# Designing a nanobody against a Persicobacter DUF1801 protein

The target is a DUF1801 domain-containing protein from Persicobacter.

Target sequence: MGSVHVDHWIAQRPAPQRQMFEELRYLIKSQSSDISEKISWSIPFFYFNGPLCYLKPDAEGGIAVSFMKGYLMDQTEFPLLEQQGRKQVRSILLQSVEEIASSNLEIYLQVAMSINAEK

Starting nanobody, numbered sequentially along its chain: DVQLVESGGGLVQAGGSLRLSCAASGFTFSDYLMYWGRQAPGKGREWVSGISSSGKYAAYASSVKGRFTISRDNAKNTLYLQMNNLKPEDTALYYCVKGASGIRAGRVSSSDYDYWGQGTQVTVSS

Predicted starting complex, target first:
Amino acid sequence: MGSVHVDHWIAQRPAPQRQMFEELRYLIKSQSSDISEKISWSIPFFYFNGPLCYLKPDAEGGIAVSFMKGYLMDQTEFPLLEQQGRKQVRSILLQSVEEIASSNLEIYLQVAMSINAEK
Amino acid sequence: DVQLVESGGGLVQAGGSLRLSCAASGFTFSDYLMYWGRQAPGKGREWVSGISSSGKYAAYASSVKGRFTISRDNAKNTLYLQMNNLKPEDTALYYCVKGASGIRAGRVSSSDYDYWGQGTQVTVSS
Repeated sequence: MGSVHVDHWIAQRPAPQRQMFEELRYLIKSQSSDISEKISWSIPFFYFNGPLCYLKPDAEGGIAVSFMKGYLMDQTEFPLLEQQGRKQVRSILLQSVEEIASSNLEIYLQVAMSINAEK
Repeated sequence: DVQLVESGGGLVQAGGSLRLSCAASGFTFSDYLMYWGRQAPGKGREWVSGISSSGKYAAYASSVKGRFTISRDNAKNTLYLQMNNLKPEDTALYYCVKGASGIRAGRVSSSDYDYWGQGTQVTVSS
């Protein structure tokens, strides 16, 4: 549901970023069949018992994986999280497919999902 | 420098258990997220389970959730994987991986994961 709009949005990304968006989309959705996606605020958002994370291109050609409730994720346990002046959102900044593979993003996603489930 | 040495693999019948260990050296173990990956014959690498720096949080691939338990002992620089109720599809080379640091240092070589261990073989017979 919503996948056609996300397909279209990714297809419009510059070639270097397109592969990264596809990898991140797949990785996020693979965490649970209950994760849904849609384009919101002109970028892909992902939902699991509420807003989970979104993918935002940055000016340097990378991608930020942004956790909506990132302030609840202890940075001493999750050292890739960056605040960058935001109150609630925390982001992981990724510049390549290789960085995605080395990020251990799966644990970040599963903890964020647990936070949503504990409401 | 960085060394990751896996052990504890072997041949086991379906339904059995194994405990894998990964001895780490050459870095400040307690500063890093760690995970276990595996690679079955003729297949790509699969992320199996990860654990946060202090061990407070753990995550699992859906195929192993409820059967595998990851843990770490930061005083001994060792990562563990307790594998219960093993199935033939768990047959793979299992390896531990040092996760990325919280500092976005320049990327090292593109030789995949410079921080992979050599792996320990797990074979589950039916």

All structures and outcomes here are computed predictions, not laboratory measurements.

## CDR2 and the target surface from E77 to V111

Step 1. What happens when the binder takes the edits G50→V + Y57→N?

Prediction: The variant comes out far behind the start, with no reliable placement on the target. Originally, binder G50 grazes target N104 and I107, while binder Y57 lies against target E77, F78 and V111. Valine may crowd a tight spot, and asparagine cannot replace an aromatic ring, but the two effects are not separated.

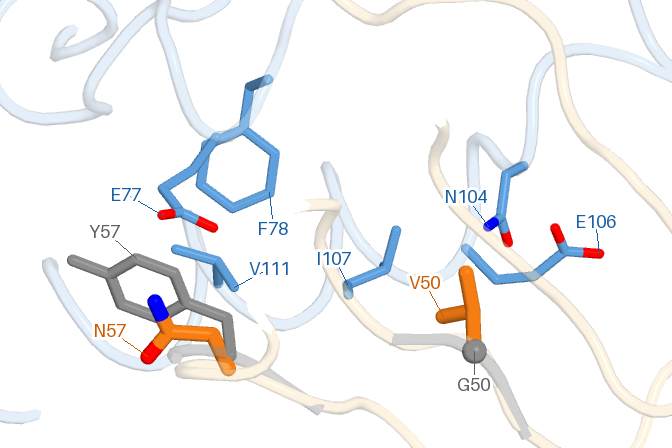
G50→V + Y57→N laid onto the earlier pose near target E77, F78, N104, I107 and V111, with old side chains gray, new ones orange and target residues blue. Each close-up shows one of several predicted models, with close polar atoms joined by dashes; a bond that most other predictions lack is treated as absent in the text.

Step 2. Does G55→S, also in CDR2, make a difference?

Prediction: It finishes about level, so the start is retained. Binder G55 only brushes target E77, and serine finds no lasting partner, suggesting a position at the interface's edge.

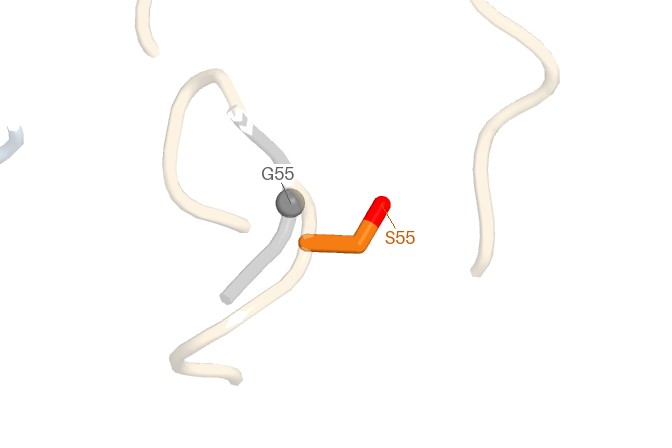
G55→S, with no target residue near enough to draw.

Step 3. How does I51→D + G99→Y fare?

Prediction: It is predicted to bind worse than the start. In CDR3, the new tyrosine meets target S102 and S103 and hydrogen-bonds to target N104, but binder Y35 and Y113 lose their packing on that stretch. Binder position 51 stays marginal to the interface, so any cost of aspartate may lie within the nanobody's own fold.

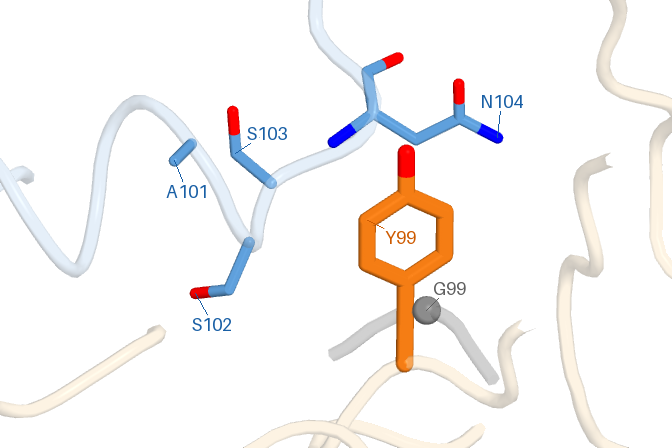
G99→Y beside target A101, S102, S103 and N104.

Step 4. What about S53→R + A59→W in CDR2?

Prediction: This pair falls far behind the start and yields no trustworthy complex. Binder S53 originally skims target T76, E77 and P79, while binder A59 fits against target I107 and Q110. Tryptophan is plausibly too large for alanine's place against that helix.

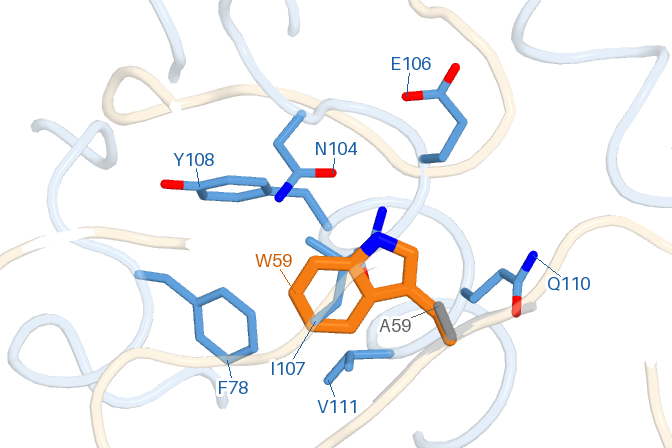
A59→W laid onto the earlier pose, among target residues including I107, Q110 and V111.

Step 5. Where does Y35→Q + A59→L land?

Prediction: Far behind the start, again without a dependable pose. The edits remove the CDR1 ring resting on target N104 and enlarge the side chain facing target I107 and Q110. Either could be responsible.

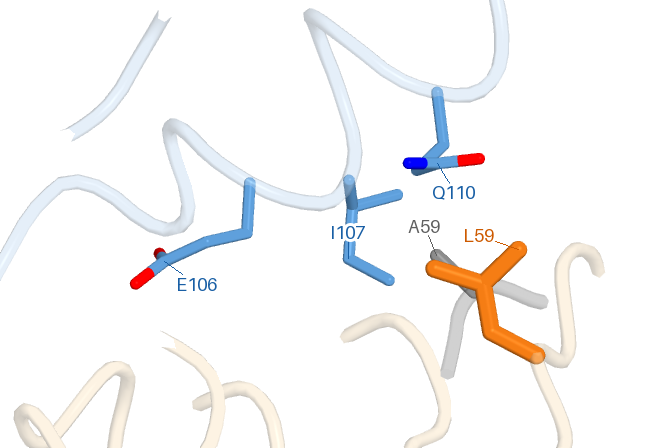
A59→L beside target E106, I107 and Q110.

## CDR3, CDR1 and the target around S102

Step 6. What does S101→I + D114→N do in CDR3?

Prediction: It comes out ahead, and both edits are carried forward in the best design so far. Neither original residue holds a steady contact. Now binder I101 rests on target P79, and binder N114 lightly meets target S102. Nonpolar packing on proline may help, as may removing a negative charge near an acidic target helix.

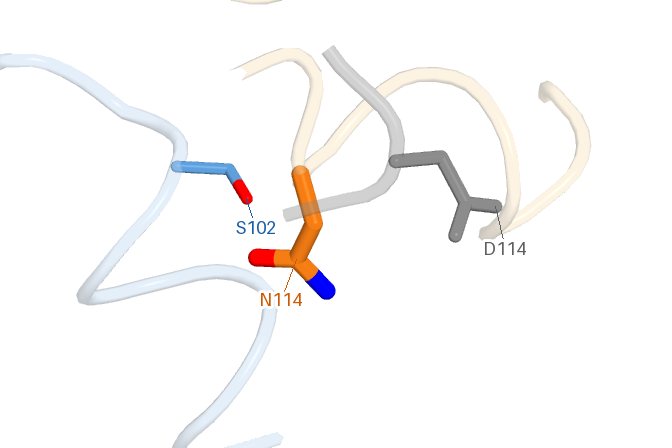
D114→N beside target S102.

Step 7. At the same position, how does N114→R compare?

Prediction: It roughly ties with the best design so far and is not kept. Arginine lies against target A101 and S102, and the binder's M34 backbone gains a hydrogen bond to target N104. However, binder Y113 leaves target E99, so gains and losses may cancel.

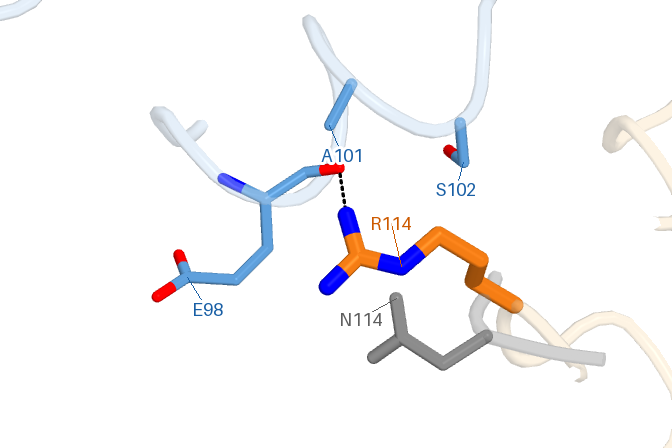
N114→R near target E98, A101 and S102.

Step 8. What follows from Y35→R + Y57→Q?

Prediction: The variant is predicted to bind far worse. Binder R35 hydrogen-bonds to target N104, and binder Q57 still reaches target F78 and V111, though no longer E77. The nanobody shifts, and its L33 loses target P79 and Y108. One or both rings may seat the binder in a way that flexible polar chains cannot.

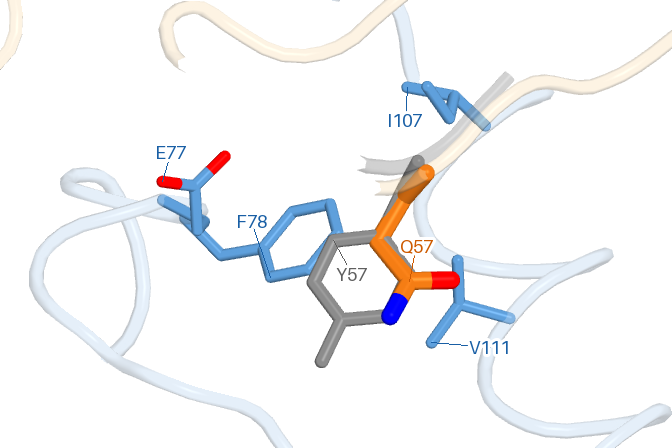
Y57→Q near target E77, F78, I107 and V111.

## The target loops at E77 and N104

Step 9. How does the binder respond to S53→R + A100→P?

Prediction: It comes out ahead, and both edits join the best design so far. Binder R53 keeps the hydrogen bond that serine by now makes to the target's T76 backbone. It adds one from its own backbone to target E77 and lies along target E77 and P79. In CDR3, binder P100 trades a backbone hydrogen bond with target S102 for packing against target S102 and S103.

Arginine's length and charge may suit this acidic loop, and proline may stiffen CDR3, but neither is tested alone. The result also points to A59→W as the likelier problem in step 4.

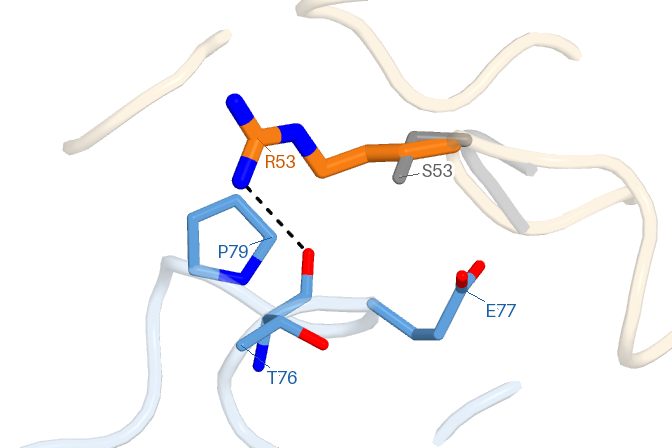
S53→R beside target T76, E77 and P79.

Step 10. What is the effect of Y35→A + S52→D?

Prediction: The design drops far behind, with no convincing bound arrangement. Binder Y35 had rested on target N104 and hydrogen-bonded to the target's A101 backbone, a reach alanine lacks. Binder S52 had touched target F78 and hydrogen-bonded to target E77, which an aspartate would probably repel.

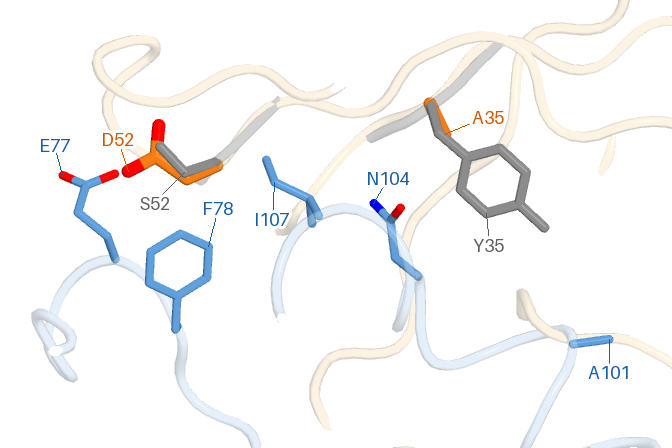
Y35→A + S52→D laid onto the earlier pose, near target E77, F78, A101 and N104.

Step 11. How does G50→N + R104→K turn out?

Prediction: Predicted binding is far worse. Binder N50 presses against target I107, while binder L33 loses target F78 and Y108, and binder M34 loses its bond to target N104. In CDR3, lysine gives up only a faint contact with target E82. Together with step 1, this suggests little room at binder position 50.

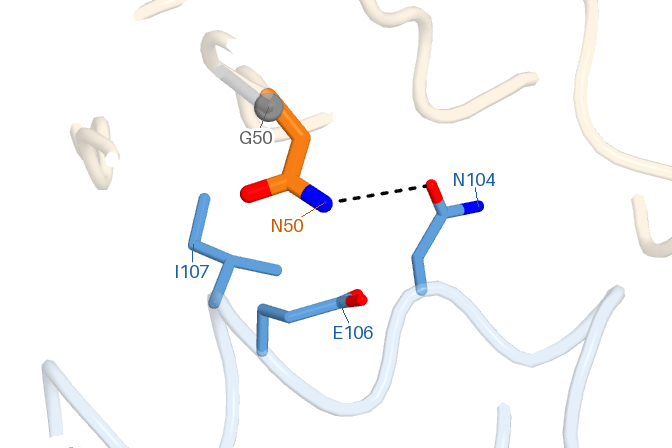
G50→N beside target N104, E106 and I107.

Step 12. And S52→A + G99→K?

Prediction: This variant trails the best design so far by a wide margin. Alanine still touches target E77 but loses serine's hydrogen bond. Lysine reaches target A101 and N104, yet the pose moves and binder L33 parts from target F78 and Y108. The missing hydroxyl, the added bulk or both may unseat the binder.

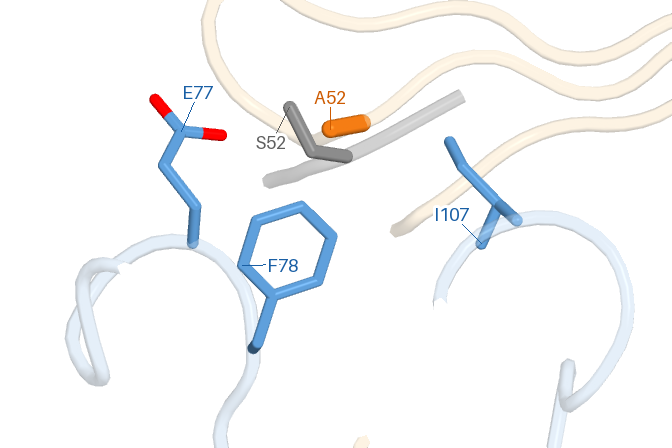
S52→A near target E77, F78 and I107.

Step 13. What changes with R53→I + P100→M?

Prediction: The outcome is essentially unchanged, and neither edit is kept. Isoleucine preserves the contacts with target E77 and P79 but drops the bond to target T76. Methionine reaches target L80 and E99 and restores the backbone bond to target S102. Both positions may be tolerant, or the effects may offset each other.

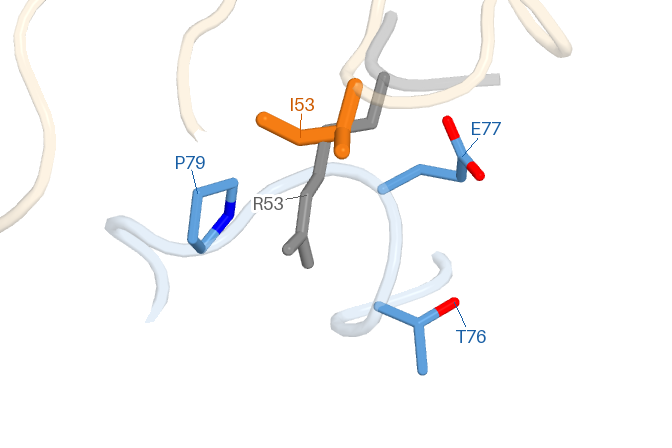
R53→I beside target T76, E77 and P79.

Step 14. Where does L33→A + R53→S leave the design?

Prediction: Far behind the best design so far. In CDR1, binder L33 nestles among target F78, P79, N104 and Y108, whereas alanine only grazes target N104. Serine gives up arginine's hydrogen bonds to target T76 and E77. Both edits thin the contact with the same target loop, which probably explains the large drop.

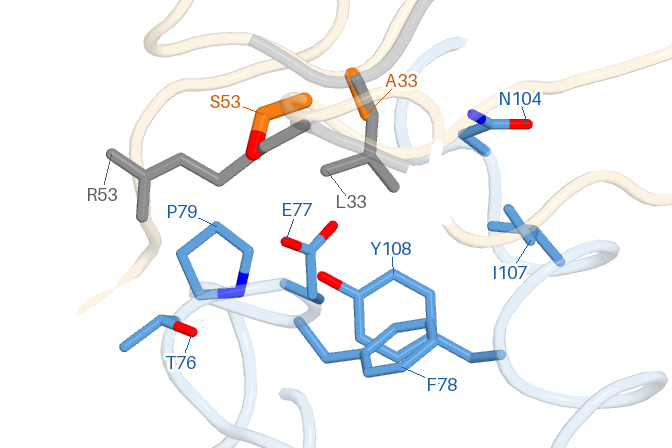
L33→A + R53→S among target residues including E77, F78, P79, N104 and Y108.

## The target helix at E98 and the loop at E77

Step 15. What does N114→Y do on its own?

Prediction: It is predicted to bind better and becomes the best design so far. Asparagine meets only target S102, while tyrosine spans target E98, E99 and S102. Nearby, binder W116 gains packing against target A101 and S102. Since arginine made little difference here, the broad ring seems to matter more than size alone.

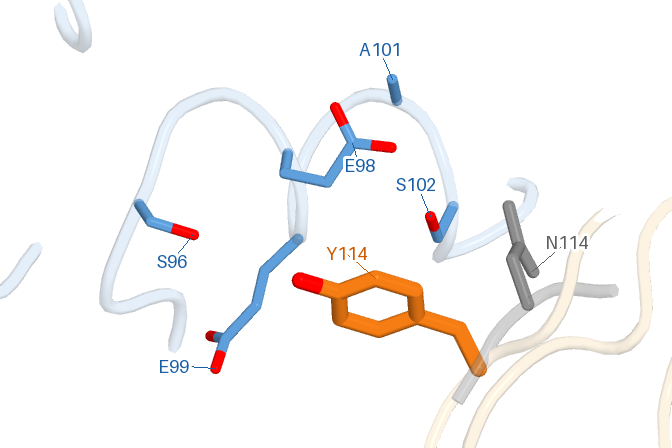
N114→Y near target E98, E99, A101 and S102.

Step 16. How does S54→K + A58→S in CDR2 compare?

Prediction: The two designs are about even, and the edits are set aside. Lysine loses serine's side-chain hydrogen bond to target E77 but keeps the backbone one. The backbones of binder G55 and K56 gain bonds to that glutamate as binder R53 loses its hydrogen bonds, suggesting an even exchange. Binder position 58 only skims target I107 either way.

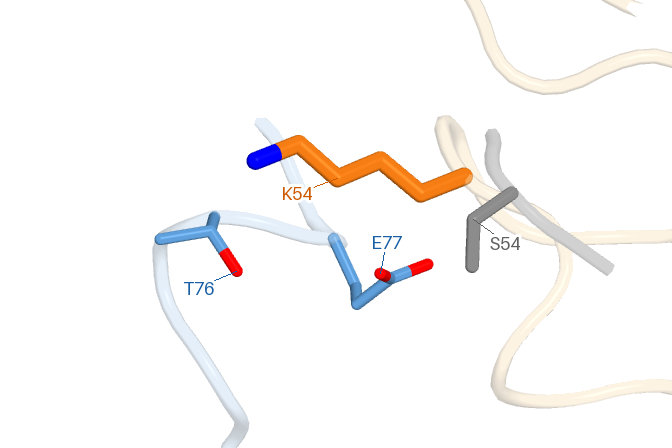
S54→K beside target T76 and E77.

Step 17. What comes of L33→A + P100→L?

Prediction: It comes out behind. Binder L100 touches target L80, E99, S102 and S103 and forms a backbone bond with target S102. However, binder A33 again loses leucine's packing, and binder Y114 loses target E99. The added contact at position 100 apparently cannot make up for these losses.

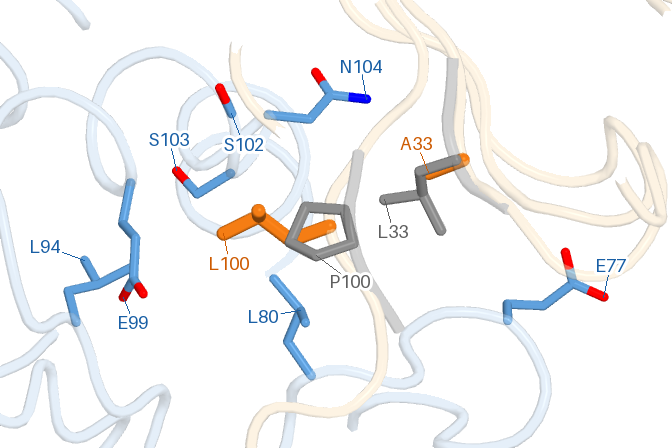
L33→A + P100→L among target residues including L80, E99, S102 and N104.

## The whole interface

The overall best design comes from step 15. It carries S53→R + A100→P + S101→I + D114→Y, has a confidently modelled interface and is predicted to bind far better than the start.

Final sequence: DVQLVESGGGLVQAGGSLRLSCAASGFTFSDYLMYWGRQAPGKGREWVSGISRSGKYAAYASSVKGRFTISRDNAKNTLYLQMNNLKPEDTALYYCVKGPIGIRAGRVSSSDYYYWGQGTQVTVSS

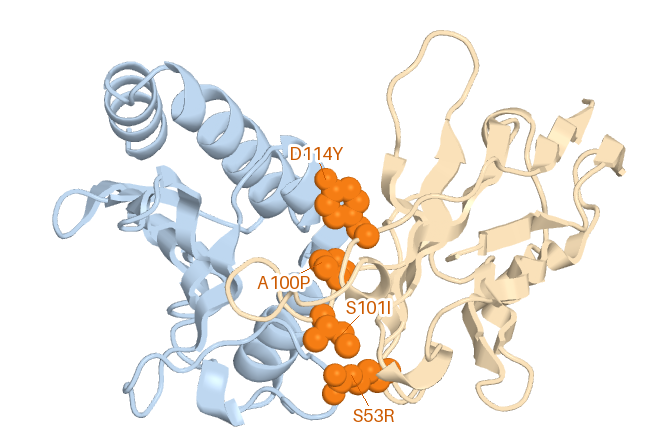
The final complex, with the target pale blue, the binder pale orange and side chains that differ from the start as orange spheres.

The predictions favor a hydrophobic and aromatic center: binder L33 against target F78, P79 and Y108, binder Y35 on target N104, and binder Y57 over target F78 and V111. Around target E77 they favor hydrogen-bond donors, supplied by binder S52, R53 and S54, with some apparent freedom at the latter two.

In CDR3, the clearest preference is tyrosine at binder position 114, against target E98, E99 and S102. Binder P100 and I101 each arrive in a favorable pair, but neither makes a notable final contact, so their own contributions are uncertain. The final model also pairs binder R104 with target D58 and E60, and binder R107 with target E99, in salt bridges whose value is not isolated.

The predictions disfavor enlarging binder G50, A59 or G99, shrinking L33, replacing the rings of Y35 or Y57, and putting aspartate or alanine at position 52. Each warning rests on paired edits, but together they favor small side chains where the proteins seem to sit close, and new contacts that leave the central packing intact.